# Side-chain changes in a minibinder designed against IrlR

Target, the transcriptional activator protein IrlR: MRILIVEDEAKMASYLRKGLTEASYTVDVAENGKDGLFLALHEDFDLVVLDVMLPELDGFEVLRRLRAQKQTPVLLLTARDAIEDKVAGLELGADDYLLKPFAYAEFLARIRSLLRRAPRNVRDILHVADLEIDLLKRRVRRADARIDLTAQEFALLQLLAEREGEVLTRTFITSQIWDMNFDSDTNVVDAAIKRLRAKIDNAYEKKLIHTIRGMGYVLEDRS

Starting design, a minibinder of 94 residues: MSEEERREVEELQRELEELLREFQEAIEEFEDFPDISDYLDRGVEILRRARRILRELARVVDPEDREEYERLERRLFDLLREMIRIVREALRRQ

A model of the two together, with the target as the first chain:
Amino acid sequence: MRILIVEDEAKMASYLRKGLTEASYTVDVAENGKDGLFLALHEDFDLVVLDVMLPELDGFEVLRRLRAQKQTPVLLLTARDAIEDKVAGLELGADDYLLKPFAYAEFLARIRSLLRRAPRNVRDILHVADLEIDLLKRRVRRADARIDLTAQEFALLQLLAEREGEVLTRTFITSQIWDMNFDSDTNVVDAAIKRLRAKIDNAYEKKLIHTIRGMGYVLEDRS
Amino acid sequence: MSEEERREVEELQRELEELLREFQEAIEEFEDFPDISDYLDRGVEILRRARRILRELARVVDPEDREEYERLERRLFDLLREMIRIVREALRRQ
Repeated sequence: MRILIVEDEAKMASYLRKGLTEASYTVDVAENGKDGLFLALHEDFDLVVLDVMLPELDGFEVLRRLRAQKQTPVLLLTARDAIEDKVAGLELGADDYLLKPFAYAEFLARIRSLLRRAPRNVRDILHVADLEIDLLKRRVRRADARIDLTAQEFALLQLLAEREGEVLTRTFITSQIWDMNFDSDTNVVDAAIKRLRAKIDNAYEKKLIHTIRGMGYVLEDRS
Repeated sequence: MSEEERREVEELQRELEELLREFQEAIEEFEDFPDISDYLDRGVEILRRARRILRELARVVDPEDREEYERLERRLFDLLREMIRIVREALRRQ
């Protein structure tokens, strides 16, 4: 699968390219809107990651011109949280958007969602005891009760569930959930786990999120 | 079109119709959302899935089934337009 990244900031482009290459995608990078549009029109990509904030030919204009000819899936990257910018992107034909700064795990999850065919469900639903995670619909249930998570909380839960039974260190979780250029201490992981526990564990007798002292966190059924 | 391709088209159409019903329900539930951003994010999630199915249908639908494809595409567009109208109206009231 080939992905085009259109991003003028070299650190961001390198960060995304490295991550997607490690996930076994073939990645091309365009450093401006003009080159990005040329590549997207003249080569066959399965997905375009498109920064809105590009010099000269901005991402909205790239998207408008791309949509005159192609329906290649587009993930918009935006630094602006204004609802009008999200609406403008959707009107122009974007498939999804992601607010900067974002975690690599959240970015990868959106890429996978955009590239996945509509599957026959079973592999896109994760189960840990009575916890159910629908990766496609981004819905979580515990004991048949719907649980509403923020995007970050969902990404954290998904990371833990995809590696069920594996102890994840705070450093690893930080690298997957928080931006690699974000210099955070590991206390953000503990705070995020606490918030996640409040929603999926605290009201239930069977706890699924476990602290492994000195090592990190694990999601598993410890009957 | 082969029997397998026809079955695939019918299945994709059924999934898209279910998504469009879900989208319409989400639009009607606007006042149940704590803020406009959450409402919009819900709609985007459904839109993403629906557009993927439309792309799959565009590869396999034959000319005889194009009218139904275009009907489903128009319905998705109309729902998107309605969601956007509601969001914009809500923003003007704030």

The site combines a nonpolar helical patch, target I83, V87 and L90, with the charged K86 and E91. It continues past the acidic D95 and D96 to S113, L114 and a loop bearing R116 and R117. Helix 2 of the starting binder spans this surface, while helix 3 meets the stretch from target I83 to E91.

All structures and outcomes here are computed predictions, untested by experiment. Each mutant is made from and compared with the best design so far, called the incumbent, and only improvements are carried forward.

## 1. S37E

The predicted outcome of S37E for engagement of the target is essentially no change, so the starting design remains the incumbent. Binder S37, in helix 2, hydrogen-bonds to target K86, and glutamate turns this into a salt bridge. One polar link replaces another, apparently with little net gain.

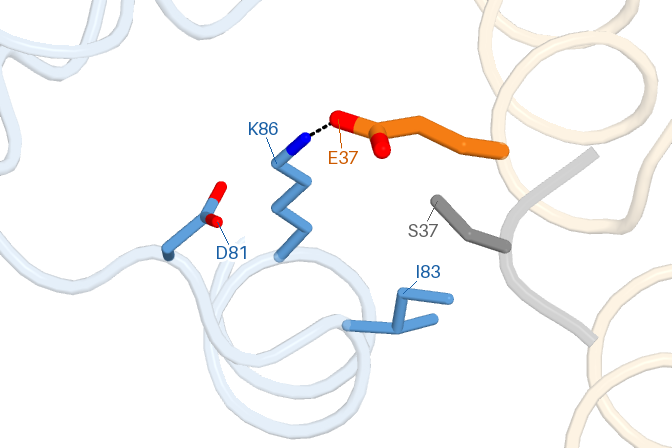
S37E near target D81, I83 and K86, with the old side chain gray, the new one orange and target residues blue. These views use one predicted model apiece and draw its polar contacts as dashes; the text follows the consensus of the predictions, so the two can differ.

## 2. R48H and R51S

Were the binder to take on R48H and R51S, the expected result would be a large loss of binding. In helix 2, R48 forms a salt bridge with target D96 and a hydrogen bond to S113, while R51 pairs with target D95 and hydrogen-bonds to Q71 and the G93 backbone. The mutant cannot be placed reliably. Shorter, largely uncharged side chains may suit this acidic region poorly, but neither change is isolated.

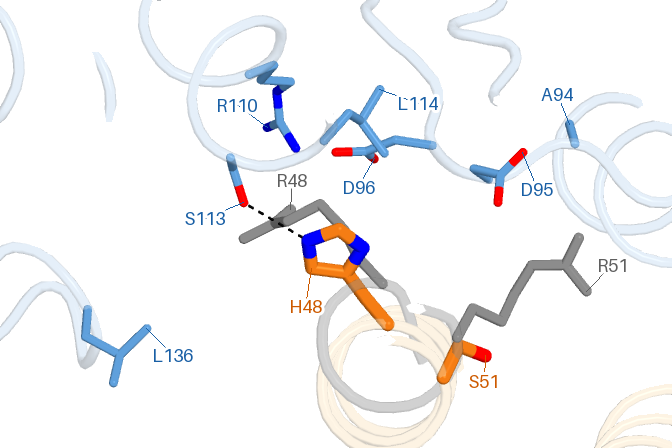
R48H and R51S with target D95, D96, R110, S113 and L114.

## 3. L40V

In the L40V mutant, modelled recognition of the target is poorer than in the incumbent. Binder L40, in helix 2, rests against target K86 and V87, whereas valine reaches only K86. The shorter side chain probably leaves the nonpolar patch less well covered, and a new salt bridge from binder E8 to target R120 does not compensate.

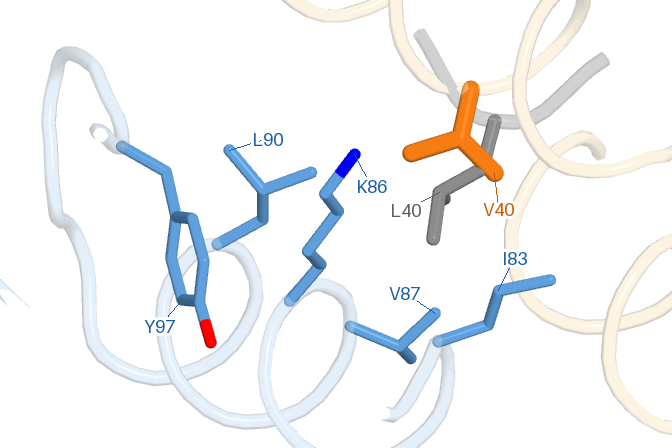
L40V beside target I83, K86, V87 and L90.

## 4. L80E

L80E leaves predicted engagement about the same. Both leucine and glutamate at this helix 3 position only graze target L90, which may explain why a charge is tolerated. Elsewhere, binder R51 loses target G93, while binder R55 gains a hydrogen bond to the target L114 backbone.

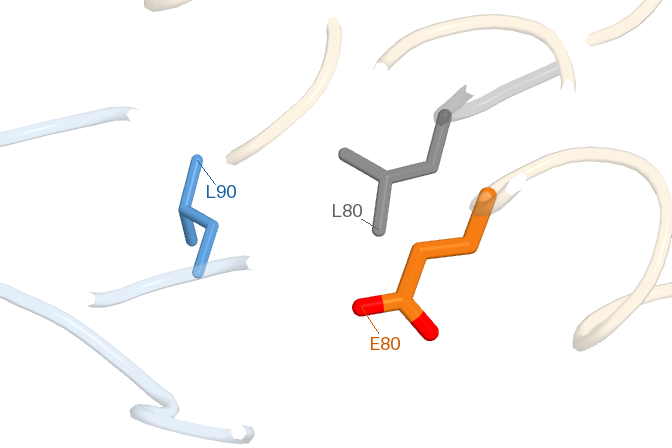
L80E beside target L90.

## 5. D41V

With D41V, the expected result is a loss of binding. Binder D41, in helix 2, makes a salt bridge with target K86 and a hydrogen bond to Y97. A valine side chain can form neither and may be too nonpolar for these neighbours, although the mutant's uncertain placement makes this explanation tentative.

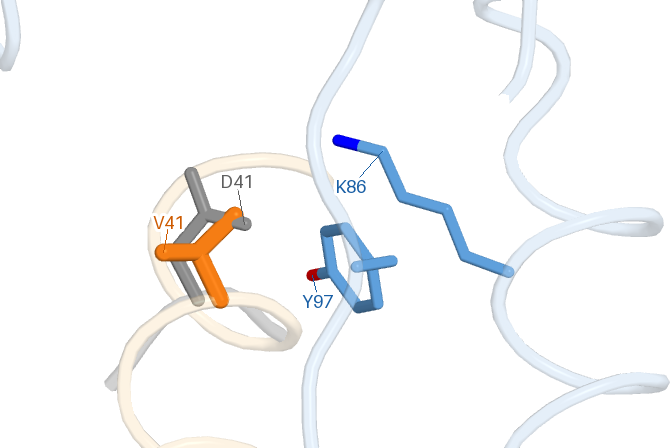
D41V, laid onto the earlier design's pose, with target K86 and Y97.

## 6. V44I and R52V

In the mutant combining V44I and R52V, predicted recognition improves, and it becomes the incumbent. Both positions lie in helix 2. V44 touches target L90, D96 and Y97, while isoleucine contacts only L90. R52 hydrogen-bonds to the backbone of target S113 and R116 and lies along R116 and R117; valine instead sits against L114 and R116.

Binder E15 also gains a salt bridge with target R116. Removing a positive charge beside this arginine-rich loop plausibly helps, but the gain belongs to the pair of changes.

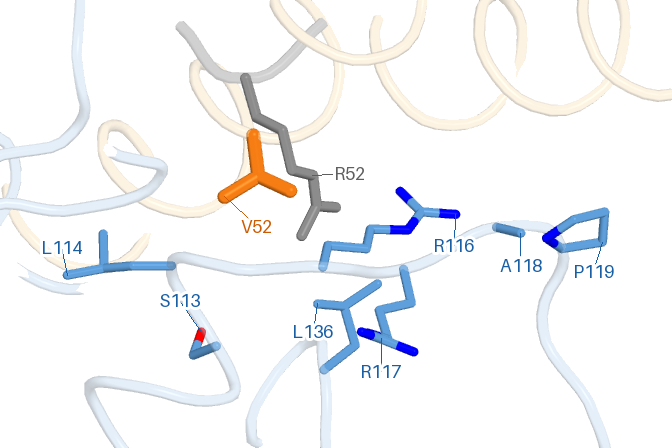
R52V with target S113, L114, R116 and R117.

## 7. R49K

The computed outcome of R49K for engagement is a loss. In the incumbent, R49 of helix 2 touches target K137 and hydrogen-bonds to its backbone. Lysine keeps the charge but finds no lasting partner, suggesting that arginine's reach and hydrogen-bonding geometry matter here. The bridge from binder E15 to target R116 also disappears.

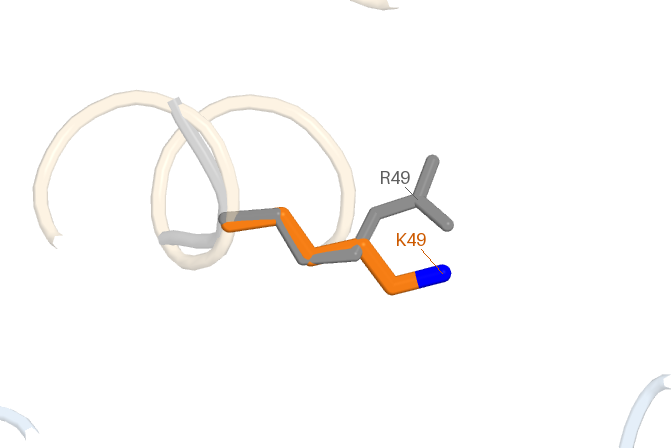
R49K, with the old binder laid onto the new pose and no target residue close enough to draw.

## 8. R51K and R55M

Were the binder to adopt R51K and R55M, predicted binding would fall sharply. In helix 2, R51 hydrogen-bonds to the backbone of target G93 and A94, while R55 touches target P73 and pairs with D95. In the mutant, lysine takes over the D95 salt bridge and methionine lies against target R116. Charge pairing alone seems a poor substitute for the arginine network, though the loss cannot be assigned to either change.

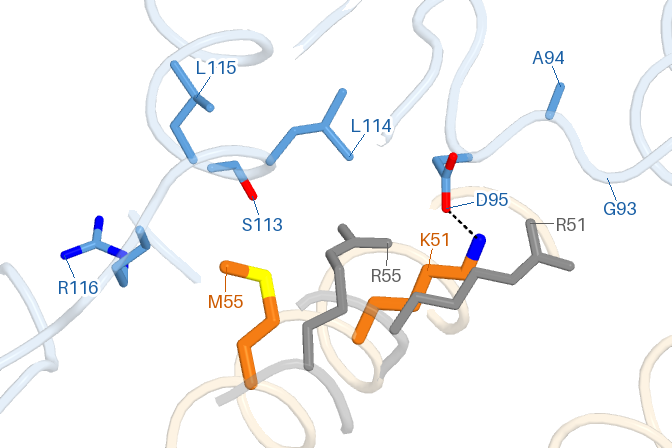
R51K and R55M with target G93, A94, D95 and R116.

## 9. R42W

In the R42W mutant, modelled recognition roughly equals that of the incumbent. Binder R42, in helix 2, sits near the similarly charged target R146. Tryptophan removes that pairing and leans on target K137, but these contacts lie outside the main site and appear to matter little.

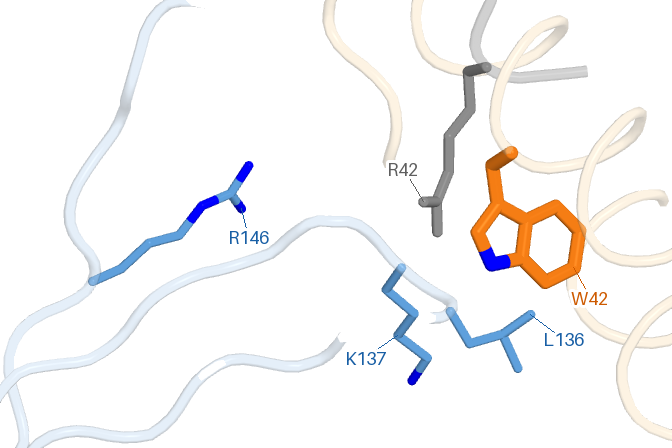
R42W near target L136, K137 and R146.

## 10. R88Y

The predicted outcome of R88Y is a large loss of engagement. Binder R88, in helix 3, forms a salt bridge with target E91, which tyrosine trades for contact with target V87. Binder E15 and V52 also lose their links to target R116 and L114, respectively. An aromatic contact apparently cannot replace the charge pair securing this helix.

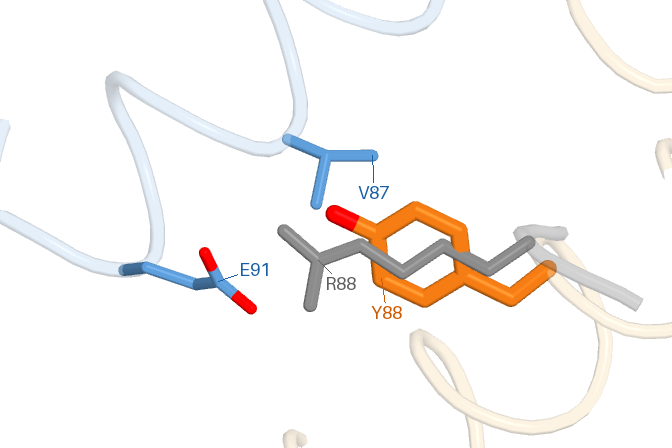
R88Y with target V87 and E91.

## 11. V52R and V61A

Taking on V52R and V61A is expected to weaken binding. Arginine at binder position 52 recovers its backbone hydrogen bonds to target S113 and R116 but gives up L114, and binder E15 no longer pairs with target R116. Position 61, in a binder loop, has no persistent target contact with either side chain. This points to a preference for valine at 52, although V61A could act through the binder's fold.

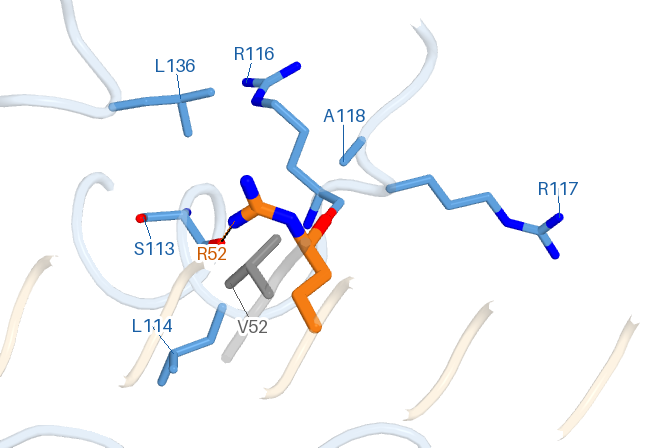
V52R with target S113, L114, R116 and R117.

## 12. V87Y

In the V87Y mutant, predicted recognition is far poorer than in the incumbent. The binder's V87, in helix 3, only brushes the target's I83 and V87. Tyrosine may be too bulky for the space between the helices, but no dependable bound arrangement emerges to confirm this.

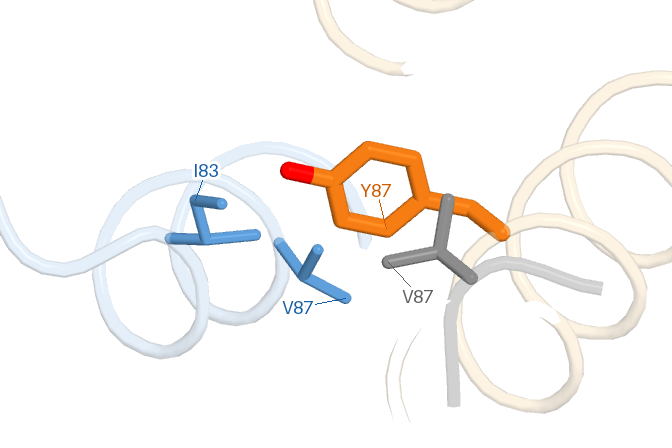
Binder change V87Y opposite target I83 and V87.

## 13. L47N

The modelled outcome of L47N for engagement is an improvement, and it joins V44I and R52V in the incumbent. Leucine at this helix 2 position makes only marginal contact with target L90. Asparagine settles against L90 and hydrogen-bonds to the target A94 backbone, which binder R51 releases. A compact amide probably suits this boundary between nonpolar surface and accessible loop backbone.

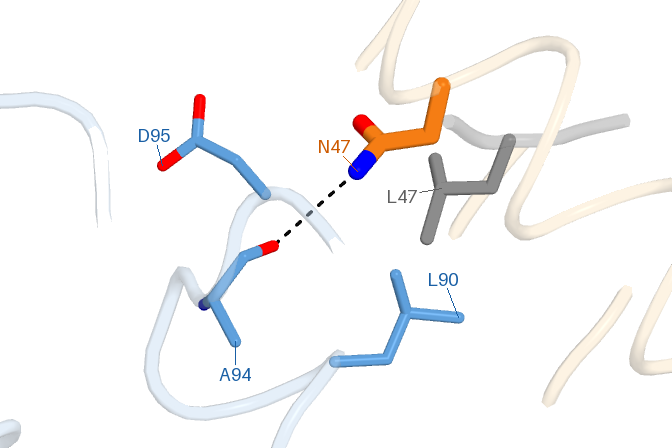
L47N with target L90, A94 and D95.

## 14. E11D

Were the binder to take on E11D, no appreciable change in binding would be expected. E11, in helix 1, forms a salt bridge with target R120, whereas the shorter aspartate holds no regular contact. This peripheral pair therefore seems dispensable.

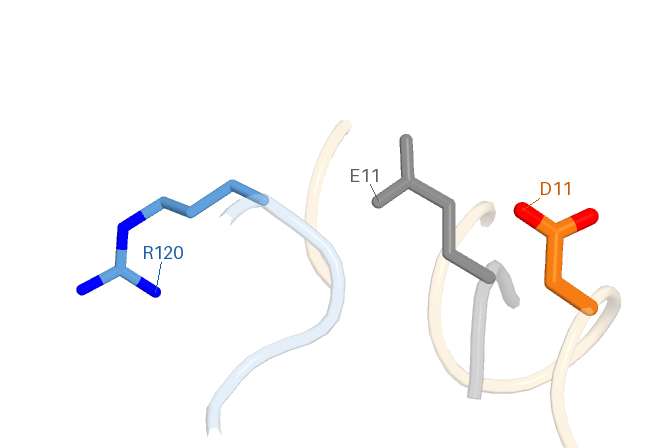
E11D near target R120.

## 15. R42E and R48V

With R42E and R48V, both in helix 2, computed recognition is about level with the incumbent. Position 42 has no consistent target partner before or after. R48 touches target D96 and L114 and hydrogen-bonds to S113, and valine still contacts those residues without the hydrogen bond. Meanwhile, binder R51 gains bonds to target G93 and D95. Covering the surface may thus matter more than charge at 48, although compensation is possible.

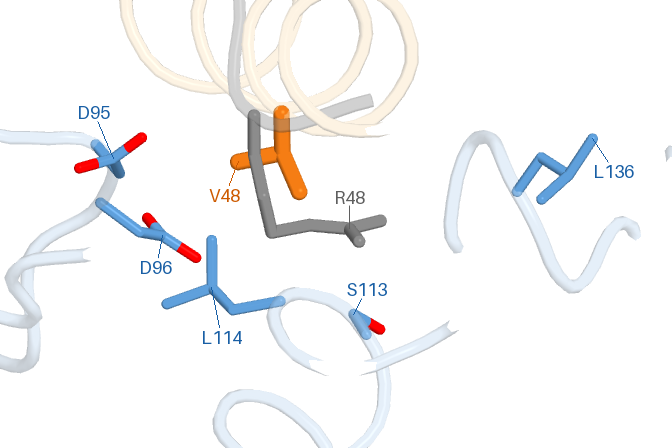
R48V with target D95, D96, S113 and L114.

## 16. R51L

The predicted effect of R51L on engagement is a loss. Binder R51 lies against target G93 and D95, close to the positive R67. Leucine avoids that repulsion but retains only D95, and binder N47 loses contact with target L90. A nonpolar side chain probably fits this acidic loop badly, consistent with the losses in both earlier mutants that replace R51.

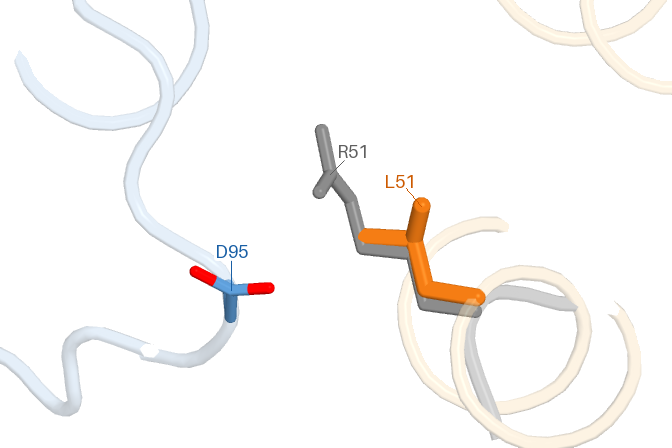
R51L near target D95, with the old binder laid onto the new pose.

## 17. D41Q

Adopting D41Q would leave predicted binding much as it is. The salt bridge from binder D41 to target K86 fades to a glancing contact, while binder E56 gains one with target R116. Set beside D41V, this suggests that position 41 can do without its charge if the replacement is polar and comfortable in a helix.

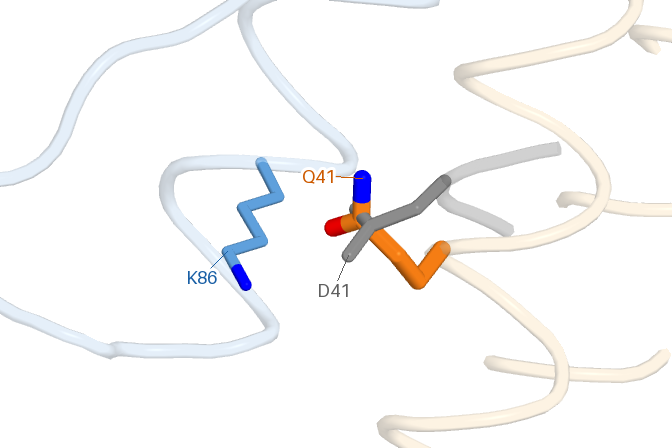
D41Q beside target K86.

## 18. M83F

In the M83F mutant, predicted recognition is improved, and the change is kept. Both side chains at this helix 3 position contact target L90, but the rigid aromatic ring may cover it more snugly. Binder R51 also gains hydrogen bonds to target Q71 and the G93 backbone, while binder I36 and I84 lose target I83 and V87, respectively. The contacts alone do not settle the source of the gain.

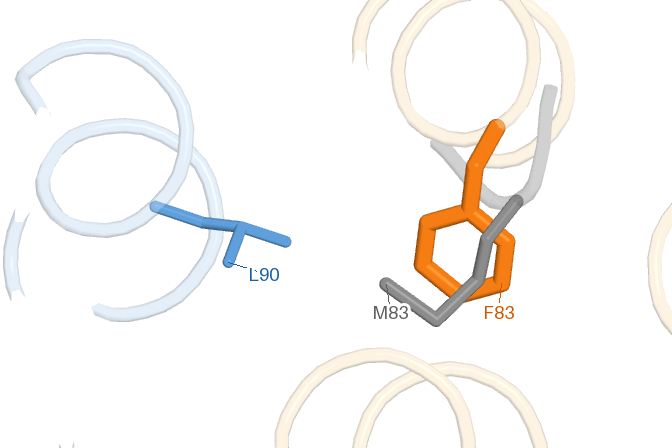
M83F beside target L90.

## What the predictions favor

The best design carries V44I, L47N, R52V and M83F. Its interface is modelled with confidence, and it is predicted to bind far better than the start.

Final sequence: MSEEERREVEELQRELEELLREFQEAIEEFEDFPDISDYLDRGIEINRRARVILRELARVVDPEDREEYERLERRLFDLLREFIRIVREALRRQ

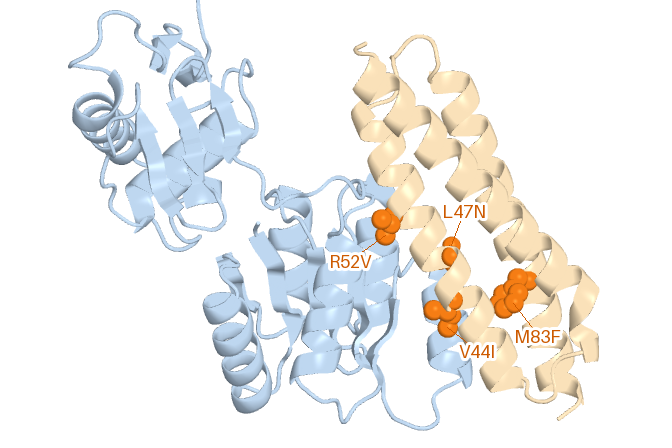
The final complex, with the target pale blue, the binder pale orange and side chains that differ from the start as orange spheres.

The predictions favor nonpolar cover for target I83, V87 and L90, supplied by binder L40, I44, F83, I84 and L91, with a small amide, N47, at its edge. Around this core they favor arginines: binder R51 and R55 by target D95, and R88 opposite target E91. Binder R49 is preferred to lysine, and a small nonpolar residue appears preferable to arginine at 52, although neither position holds a steady contact in the final model.

Binder positions 11, 37, 42, 48 and 80 tolerate the replacements tried, and 41 accepts a neutral polar side chain. The predictions argue against shortening L40, placing valine at 41, putting a bulky ring at binder position 87, or giving up the arginines that face target D95 and E91.